# Designing a minibinder for a FAS1-like dehydratase domain protein

## The target and its site

What is being bound? The target is a FAS1-like dehydratase domain-containing protein from Pseudomonadota; the sequence shown may be one domain of it.

Target sequence: MSHEALLEKLRQRVGETRGPLVRMIEAGALIRFAAATGQTHPRYIDKSLGPVAAPTYVSTFCADAIADLIDLDLGLPMFLHSDDVAELGAPIVAGDEIRATARYVDAFAREGKRGTMLFQTAEMILVNQSDAHVATVRVSAVSF

Where does the binder sit? Its site combines the target's strand S82–L88, the loop G89–P91 just after it, the loop and helix around Q39–Y44, and a patch formed by V52, A54, P55 and T56. The binder is a minibinder of 89 residues.

Starting design: MTRLRVPKELFEYLSPVSLLFGEAYIGFKPDEDGKPELEVKVDKNSSEVVSLEEIENGKEFILTSESGKEYLIRAFIEDGSVVVEIKKL

Structure prediction before any mutation:
Amino acid sequence: MSHEALLEKLRQRVGETRGPLVRMIEAGALIRFAAATGQTHPRYIDKSLGPVAAPTYVSTFCADAIADLIDLDLGLPMFLHSDDVAELGAPIVAGDEIRATARYVDAFAREGKRGTMLFQTAEMILVNQSDAHVATVRVSAVSF
Amino acid sequence: MTRLRVPKELFEYLSPVSLLFGEAYIGFKPDEDGKPELEVKVDKNSSEVVSLEEIENGKEFILTSESGKEYLIRAFIEDGSVVVEIKKL
């Protein structure tokens, strides 16, 4: 399939969504994530303080919400991440209900040194039970 | 380009953590006095540590990997948040 045909196919996907993925946040889960990622500060691991998720905890939503949106196999020899954006807002705390939604936001082509490059962009937005913004994560990938 | 934005209040609660953002690691670590520091690392031998005071004044620097790739890093405060941008040159 030509790059032009691939691009047209990808552009038809703009607006596709996933979710909401709803996760109830338990203190034990936050503490286990903190331990697994090497966090030692009491704010992340001391149950009596009401633990807060480490900032990287938002990545645990990405595999479930974003991964299936970006097409990893366009039949082209190369696939790379090109850009990552993360904007954090309200912290995640034990007892929260977090809703994650993701959207296929764009696909486009650029000419590069290695020929035509096809870009795909997806976005995940997290909000809590109070509709407060928790995070926006935007990931772009390139195939060529 | 990689861009991370963290509210300053959340940044001050961070303990040692490293994130892979694009082709670089971004870490948030306490210093000897417990004050938050930013570490940007492009390989095991090319890294820089930026204090909160430096971030408040705005800091810009280049890291060069062992393979010769150059990365422009900017760290600054915007609207009450710590912003870290990493751009491959």

In this starting model, strand 1 of the binder lies along the target strand: binder R3 and R5 form backbone-to-backbone hydrogen bonds with target D84, A86 and L88. Binder residues 13–19, a loop running into strand 2, cover Q39, R43, Y44, P55 and T56.

How is each effect judged? Nothing here was measured in a laboratory: the structures are computed, and each effect is called from a structure prediction model's own scoring of the interface. Each step tests mutations on the baseline, the best design so far.

## Step 1: M1Y/S15D/G22N

Problem: What happens when M1Y at the start of strand 1, S15D in the loop before strand 2 and G22N in the loop after it are made together?

Solution: The triple mutant is predicted to boost binding and becomes the baseline. M1 has a backbone hydrogen bond to target D83; Y1 keeps it and adds backbone pairing with S82 and D84. D15 retains the hydrogen bond to Q39 that S15 makes, and also packs against that residue. At position 22, glycine's backbone hydrogen bond to D84 gives way to slight contact with H81 and S82. The extra strand pairing may help, but the three effects cannot be separated here.

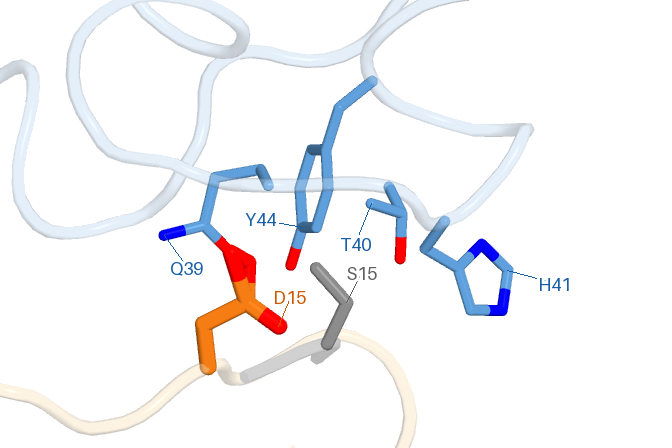
Close-up of S15D, with the old side chain gray, the new one orange and target residues Q39, T40, H41 and Y44 blue. Throughout, dashed lines are the polar contacts of just the one model drawn; a bond that most other predictions lack is treated as absent in the text.

## Step 2: L4S/P16A/V17P

Problem: Can strand 1 accept L4S while the beginning of strand 2 takes P16A and V17P?

Solution: This combination is expected to be a weaker binder, so the baseline stays. In the baseline, L4 packs on target A86 and V17 on T56, while P16 has no steady contact. The variant has no reliably modelled pose, so its new contacts cannot be read. Serine is smaller and more polar than leucine, which may cost packing, but the blame cannot be divided among the three mutations.

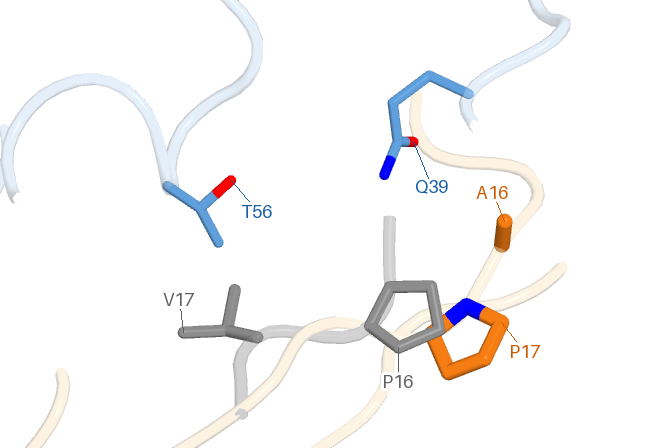
Close-up of P16A and V17P, laid onto the earlier design's pose, near target Q39 and T56.

## Step 3: Y1M

Problem: With D15 and N22 kept, does it matter if Y1 returns to methionine?

Solution: Yes: Y1M alone is predicted to diminish binding, and Y1 stays. The tyrosine's backbone bonds with target S82, D83 and D84. With methionine, the interface is not modelled confidently enough to say which of those bonds survive, so the contacts offer no firm explanation.

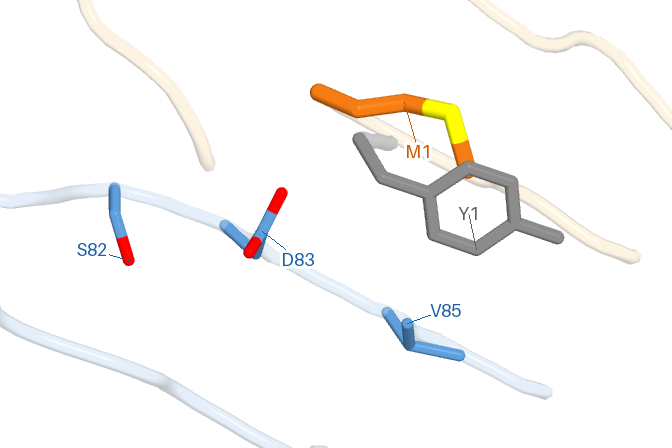
Close-up of Y1M with target residues S82, D83 and V85.

## Step 4: P16N

Problem: P16 opens strand 2. What does asparagine do there?

Solution: P16N is expected to be a stronger binder and is carried forward. P16 has no steady target contact, whereas N16 forms a backbone hydrogen bond to target Q39. A likely reason is that proline's backbone is less able to hydrogen-bond than asparagine's. Nearby, D15 exchanges its packing on Q39 for a hydrogen bond to T40, F21 packs on A86, and the N22 side chain bonds to the backbone of H81.

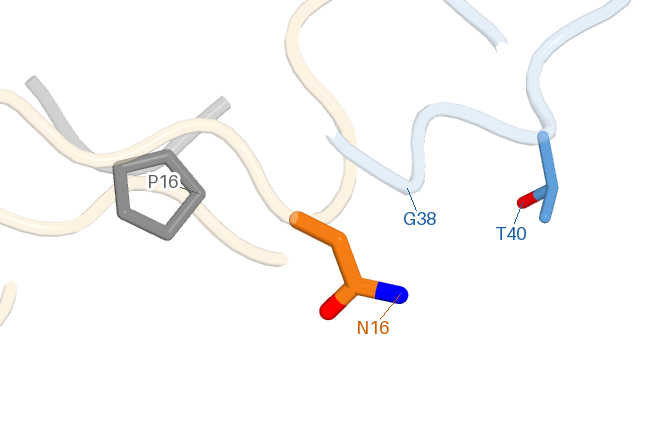
Close-up of P16N, the old binder laid onto the new pose, with target residues G38 and T40.

## Step 5: L19F

Problem: L19 lies in strand 2, facing the target. Is a larger, aromatic side chain acceptable there?

Solution: L19F is predicted to boost binding greatly, and it joins the baseline. L19 packs only on target T56; F19 reaches P55, T56 and L88. Phenylalanine's greater size probably lets it cover more of this nonpolar patch. Other contacts shift as well: L10 now packs on L88, and the D15 side chain bonds to the backbones of T40 and H41, while L14 leaves P55 and N22 loses its bond to H81.

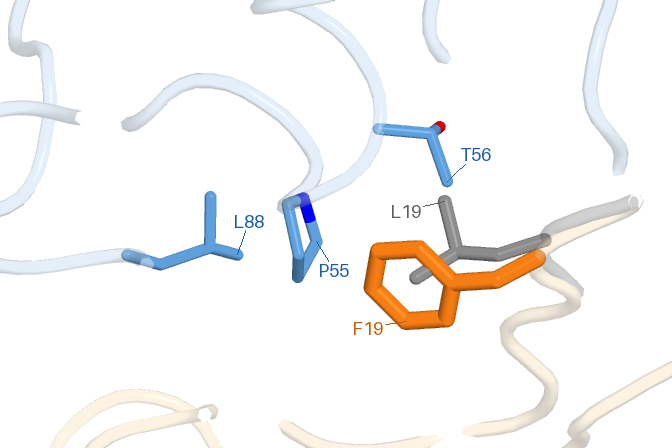
Close-up of L19F with target residues P55, T56 and L88.

## Step 6: Y1M

Problem: Now that F19 is in place, can position 1 do without its tyrosine?

Solution: Binding is again predicted to diminish, and Y1 is kept. M1 holds the backbone bond to target D83 but loses the pairing with S82 and D84. L10 also comes away from L88 and P91, although L14 regains P55. Weaker pairing at the end of the strand is a plausible cause.

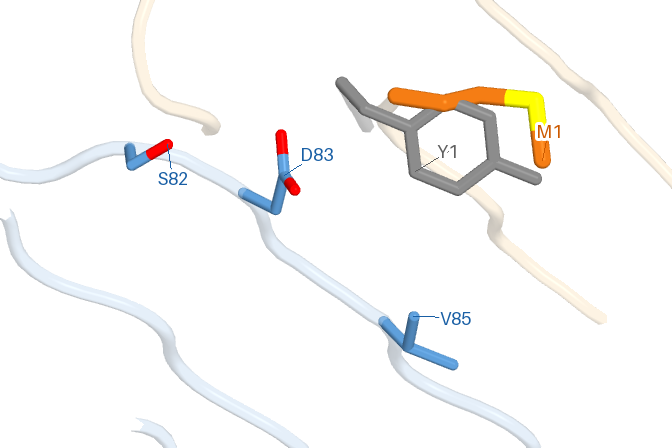
Close-up of Y1M, made with F19 present, showing target residues S82, D83 and V85.

## Step 7: L4I

Problem: Leucine and isoleucine are equally large and greasy. Are they interchangeable at position 4, in the middle of strand 1?

Solution: Apparently not: L4I is expected to be a far weaker binder, and L4 stays. Both residues only graze target A86, so the direct contact does not explain the drop. The losses lie elsewhere, as L10 leaves L88 and P91 and F19 leaves L88. Isoleucine branches closer to the backbone than leucine, and that change of shape may disturb the neighbouring packing.

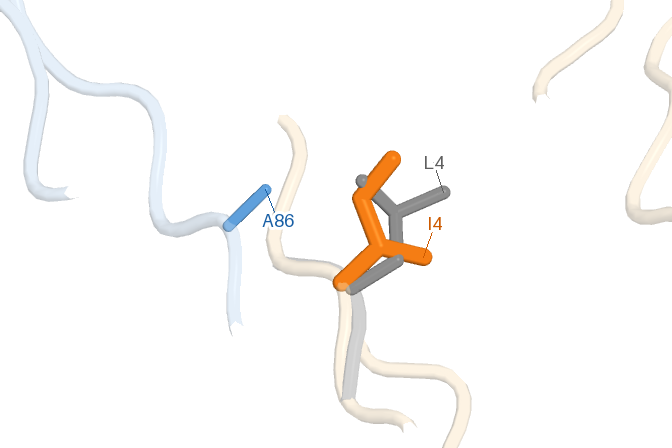
Close-up of L4I with target residue A86.

## Step 8: E12K/V17I

Problem: What do E12K, in the loop before strand 2, and V17I, within that strand, do as a pair?

Solution: The pair is predicted to boost binding and becomes the baseline. E12 has no steady contact, while K12 makes a backbone hydrogen bond to target R43. V17 packs on P55; I17 packs on Q39, A54 and P55, perhaps simply because it is larger. Y13 also gains V52, P55 and P91, although D15 gives up its hydrogen bonds to T40 and H41. The two mutations are not tested apart, so neither earns the credit alone.

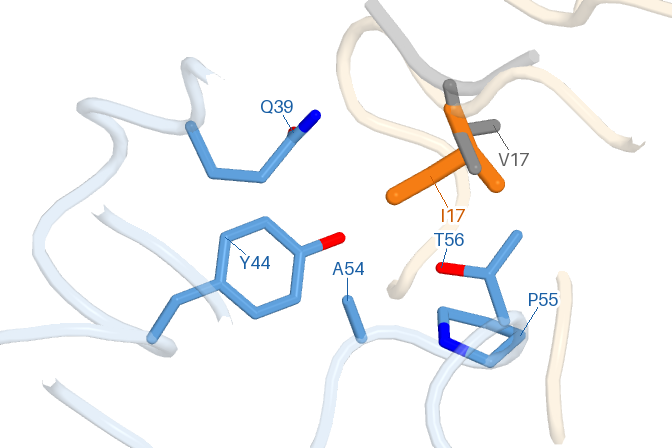
Close-up of V17I with target residues Q39, Y44, A54, P55 and T56.

## Step 9: N22S

Problem: N22 sits in the loop after strand 2. Can a smaller polar residue replace it?

Solution: N22S is predicted to leave binding essentially unchanged, so the baseline keeps N22. Both residues pack on target H81. Asparagine bonds to D84 through its backbone, serine through its side chain. Either small polar residue seems to suit this spot.

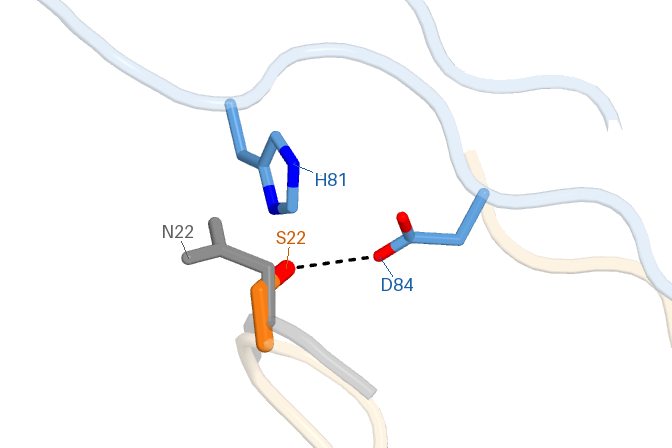
Close-up of N22S with target residues H81 and D84.

## Step 10: L20N/N22S/E39Y

Problem: Does N22S behave differently when joined by L20N in strand 2 and E39Y in strand 4?

Solution: The triple mutant is expected to bind about as well as the baseline, which is retained. Positions 20 and 39 have no steady target contact before or after mutation, which fits the flat result. S22 still packs on target H81 and bonds to D84, now through both backbone and side chain.

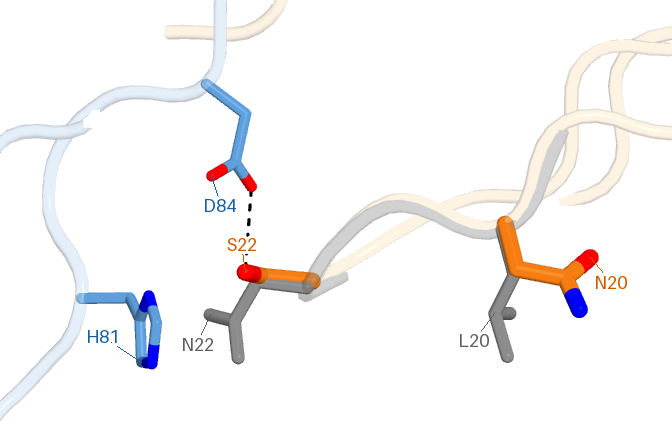
Close-up of L20N and N22S with target residues H81 and D84.

## Step 11: L10K

Problem: Would a long, charged side chain serve at position 10, in the loop after strand 1?

Solution: L10K is predicted to diminish binding, and L10 remains. Leucine packs on target L88 and P91. Lysine packs on P55 and L88 and adds a side-chain hydrogen bond to the backbone of G89, but it gives up P91. Y13 also moves away from V52, P55 and P91 towards H41 and Y44. A charged group is probably a poorer match than leucine for this largely nonpolar corner, despite the added bond.

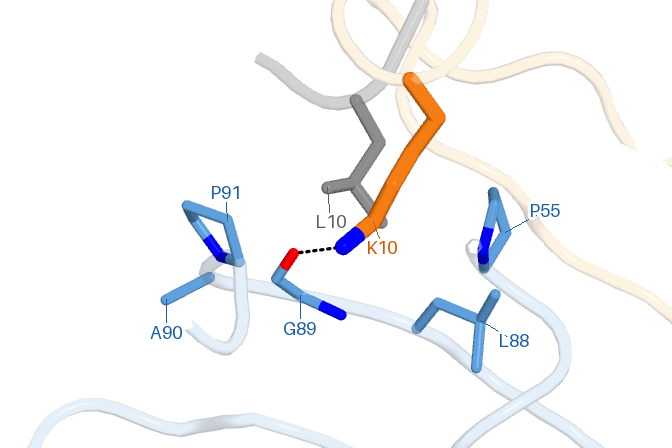
Close-up of L10K with target residues P55, L88, G89, A90 and P91.

## Step 12: S18R

Problem: S18 lies in strand 2 between two residues that pack on the target. Does a large positive side chain there make a difference?

Solution: No real change in binding is predicted, and S18 stays. Serine and arginine alike make only marginal contact with target T56, so the added length and charge appear to find no useful partner.

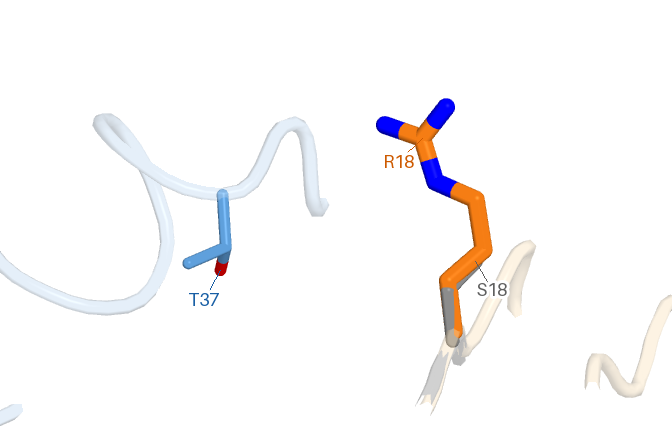
Close-up of S18R with target residue T37.

## Step 13: L4V

Problem: Could valine, smaller than leucine, fit at position 4?

Solution: L4V is expected to be a much weaker binder, and leucine is kept. L4 packs on target A86, while V4 scarcely meets it. Y13 also loses V52 and P55, and I17 loses A54. Valine, like isoleucine, branches next to the backbone, so shape may again be the difficulty, here with lost bulk as well.

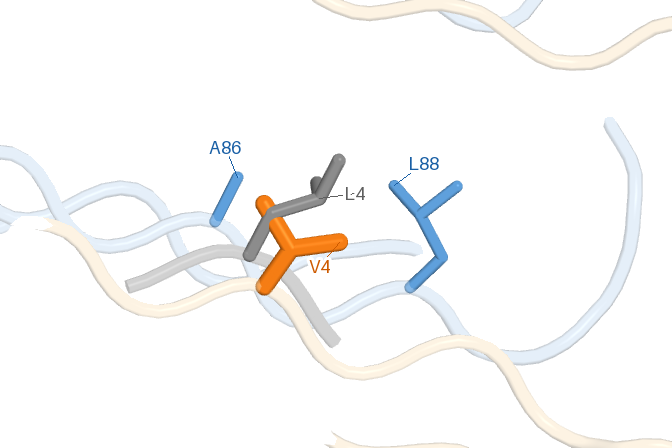
Close-up of L4V with target residues A86 and L88.

## Step 14: Y1M/E48T

Problem: What follows when Y1M is combined with E48T, a mutation in strand 5?

Solution: The double mutant is predicted to diminish binding, so the baseline stands. This time M1 keeps every backbone bond that Y1 makes with target S82, D83 and D84, and position 48 has no steady contact either way. The recorded losses are distant: Y13 leaves P55 and P91, and I17 leaves A54. The contacts do not show why the tyrosine is preferred.

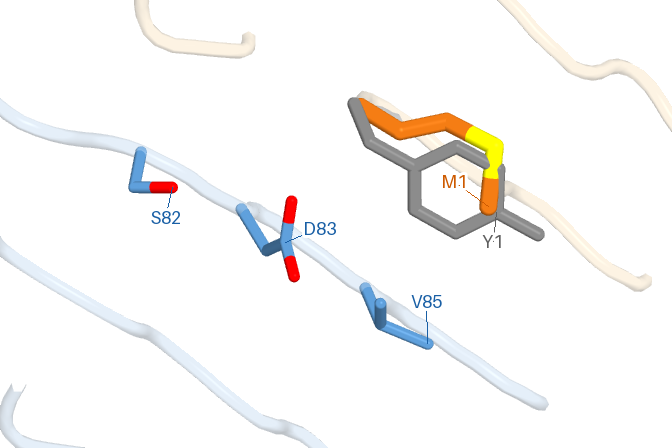
Close-up of Y1M from the double mutant, with target residues S82, D83 and V85.

## Step 15: P7W

Problem: P7 follows strand 1 and faces the target's loop. Can a large aromatic residue improve on it?

Solution: P7W is expected to be a far weaker binder, and proline stays. P7 packs on target L88 and G89. W7 gains backbone pairing with L88 and packs on G89 and A90, yet Y13 loses V52 and P55. Tryptophan's bulk may displace its surroundings, outweighing the contacts it gains.

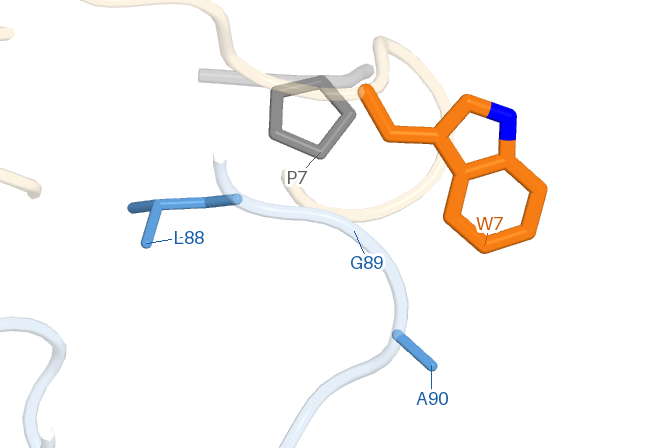
Close-up of P7W with target residues L88, G89 and A90.

## Step 16: R3Q/R5M/Y13N

Problem: How does the interface respond when strand 1 loses both arginines through R3Q and R5M, and Y13N changes the loop?

Solution: Binding is predicted to diminish greatly, and the baseline is unchanged. Q3 and M5 preserve the strand's backbone pairing, but Q3 loses the salt bridge between R3 and target E87, as an uncharged residue must. N13 keeps R43 but loses the packing of Y13 on V52, P55 and P91. Either loss could matter, and this combined test cannot rank them.

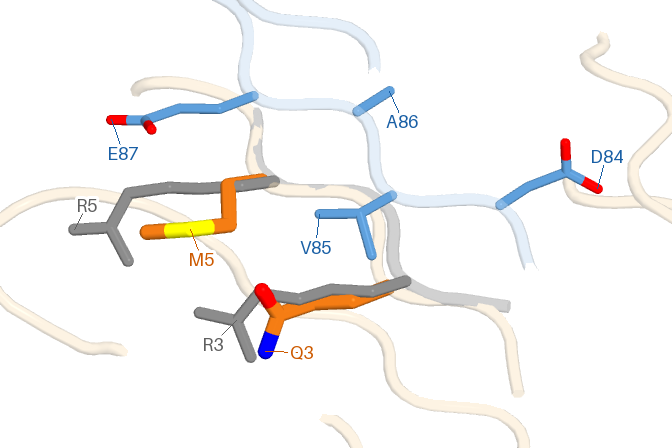
Close-up of R3Q and R5M with target residues D84, V85, A86 and E87.

## Step 17: D15T

Problem: Does position 15 need its negative charge, or will a polar threonine do?

Solution: D15T is expected to be a weaker binder, and D15 is retained. In the baseline, D15 forms a salt bridge with target R43, packs on H41 and Y44, and has a backbone bond to Y44. T15 only skims Q39, T40 and H41. Threonine carries no charge to pair with R43, which probably explains much of the loss.

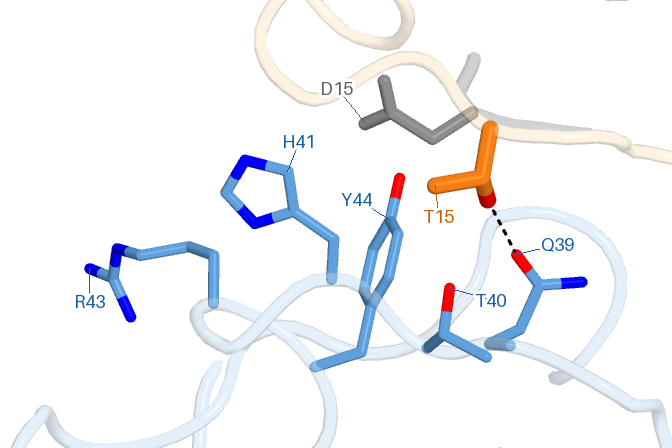
Close-up of D15T with target residues Q39, T40, H41, R43 and Y44.

## Step 18: N22T

Problem: Is threonine any better than asparagine at position 22?

Solution: Predicted binding stays about the same, and N22 is kept. T22 still packs on target H81 and keeps the backbone bond to D84, adding one from its side chain. Y13 shifts from V52, P55 and P91 to H41, yet the prediction hardly moves, so that shift alone need not be costly.

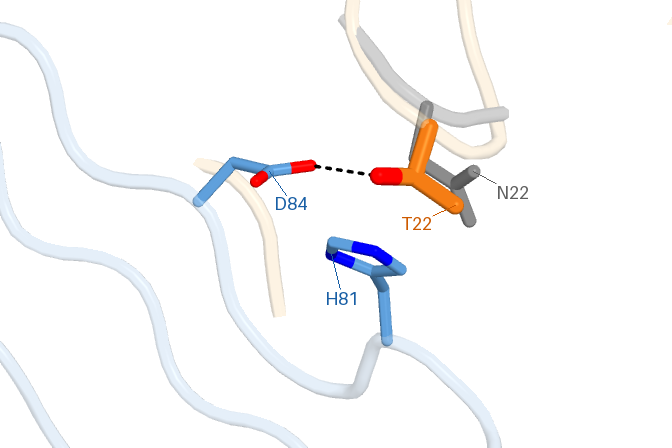
Close-up of N22T with target residues H81 and D84.

## The final design

Which design is best overall? It is the baseline set at step 8, carrying M1Y, E12K, S15D, P16N, V17I, L19F and G22N. It is expected to be a far stronger binder than the starting design.

Final design: YTRLRVPKELFKYLDNISFLFNEAYIGFKPDEDGKPELEVKVDKNSSEVVSLEEIENGKEFILTSESGKEYLIRAFIEDGSVVVEIKKL

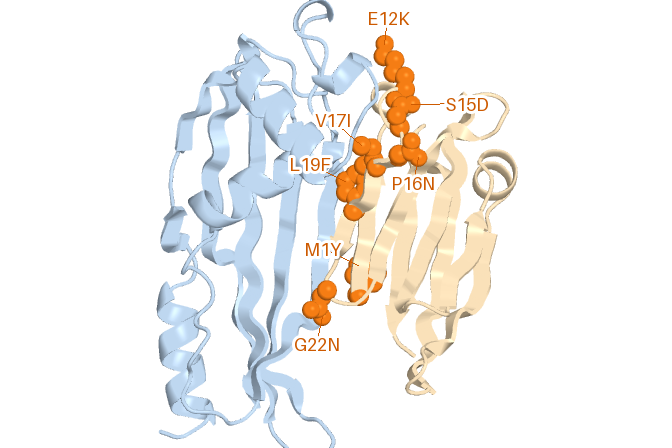
The whole final complex, with the target pale blue, the binder pale orange and the side chains that differ from the start shown as orange spheres.

## What this target wants from a binder

Which positions carry the interface? The predictions favor a strand paired with target S82–L88, with tyrosine at position 1 and leucine at position 4. Y1 does better than methionine in every comparison, though the contacts only partly show why. At position 4, isoleucine and valine both fare far worse. R3 and R5 accompany the pairing, and R3 also reaches E87, but their side chains are tested only together with Y13.

What suits the nonpolar patch around P55, L88 and P91? The predictions favor greasy or aromatic side chains: F19 clearly over leucine, and L10 over lysine. I17 and Y13 pack well there in the model, but neither is tested alone. P7 should stay compact, since tryptophan is predicted to be much worse.

What suits the region around Q39–Y44? An acidic residue at position 15 can pair with R43, and asparagine at 16 outperforms proline. K12 adds a backbone bond to R43, but its value is not separated from that of I17.

Where is there freedom? Position 22 accepts asparagine, serine or threonine, and position 18 accepts serine or arginine. Positions 20 and 39 look tolerant too, though they are changed only in combination. What the predictions advise against is branched residues at 4, bulk at 7, charge at 10 and the loss of charge at 15.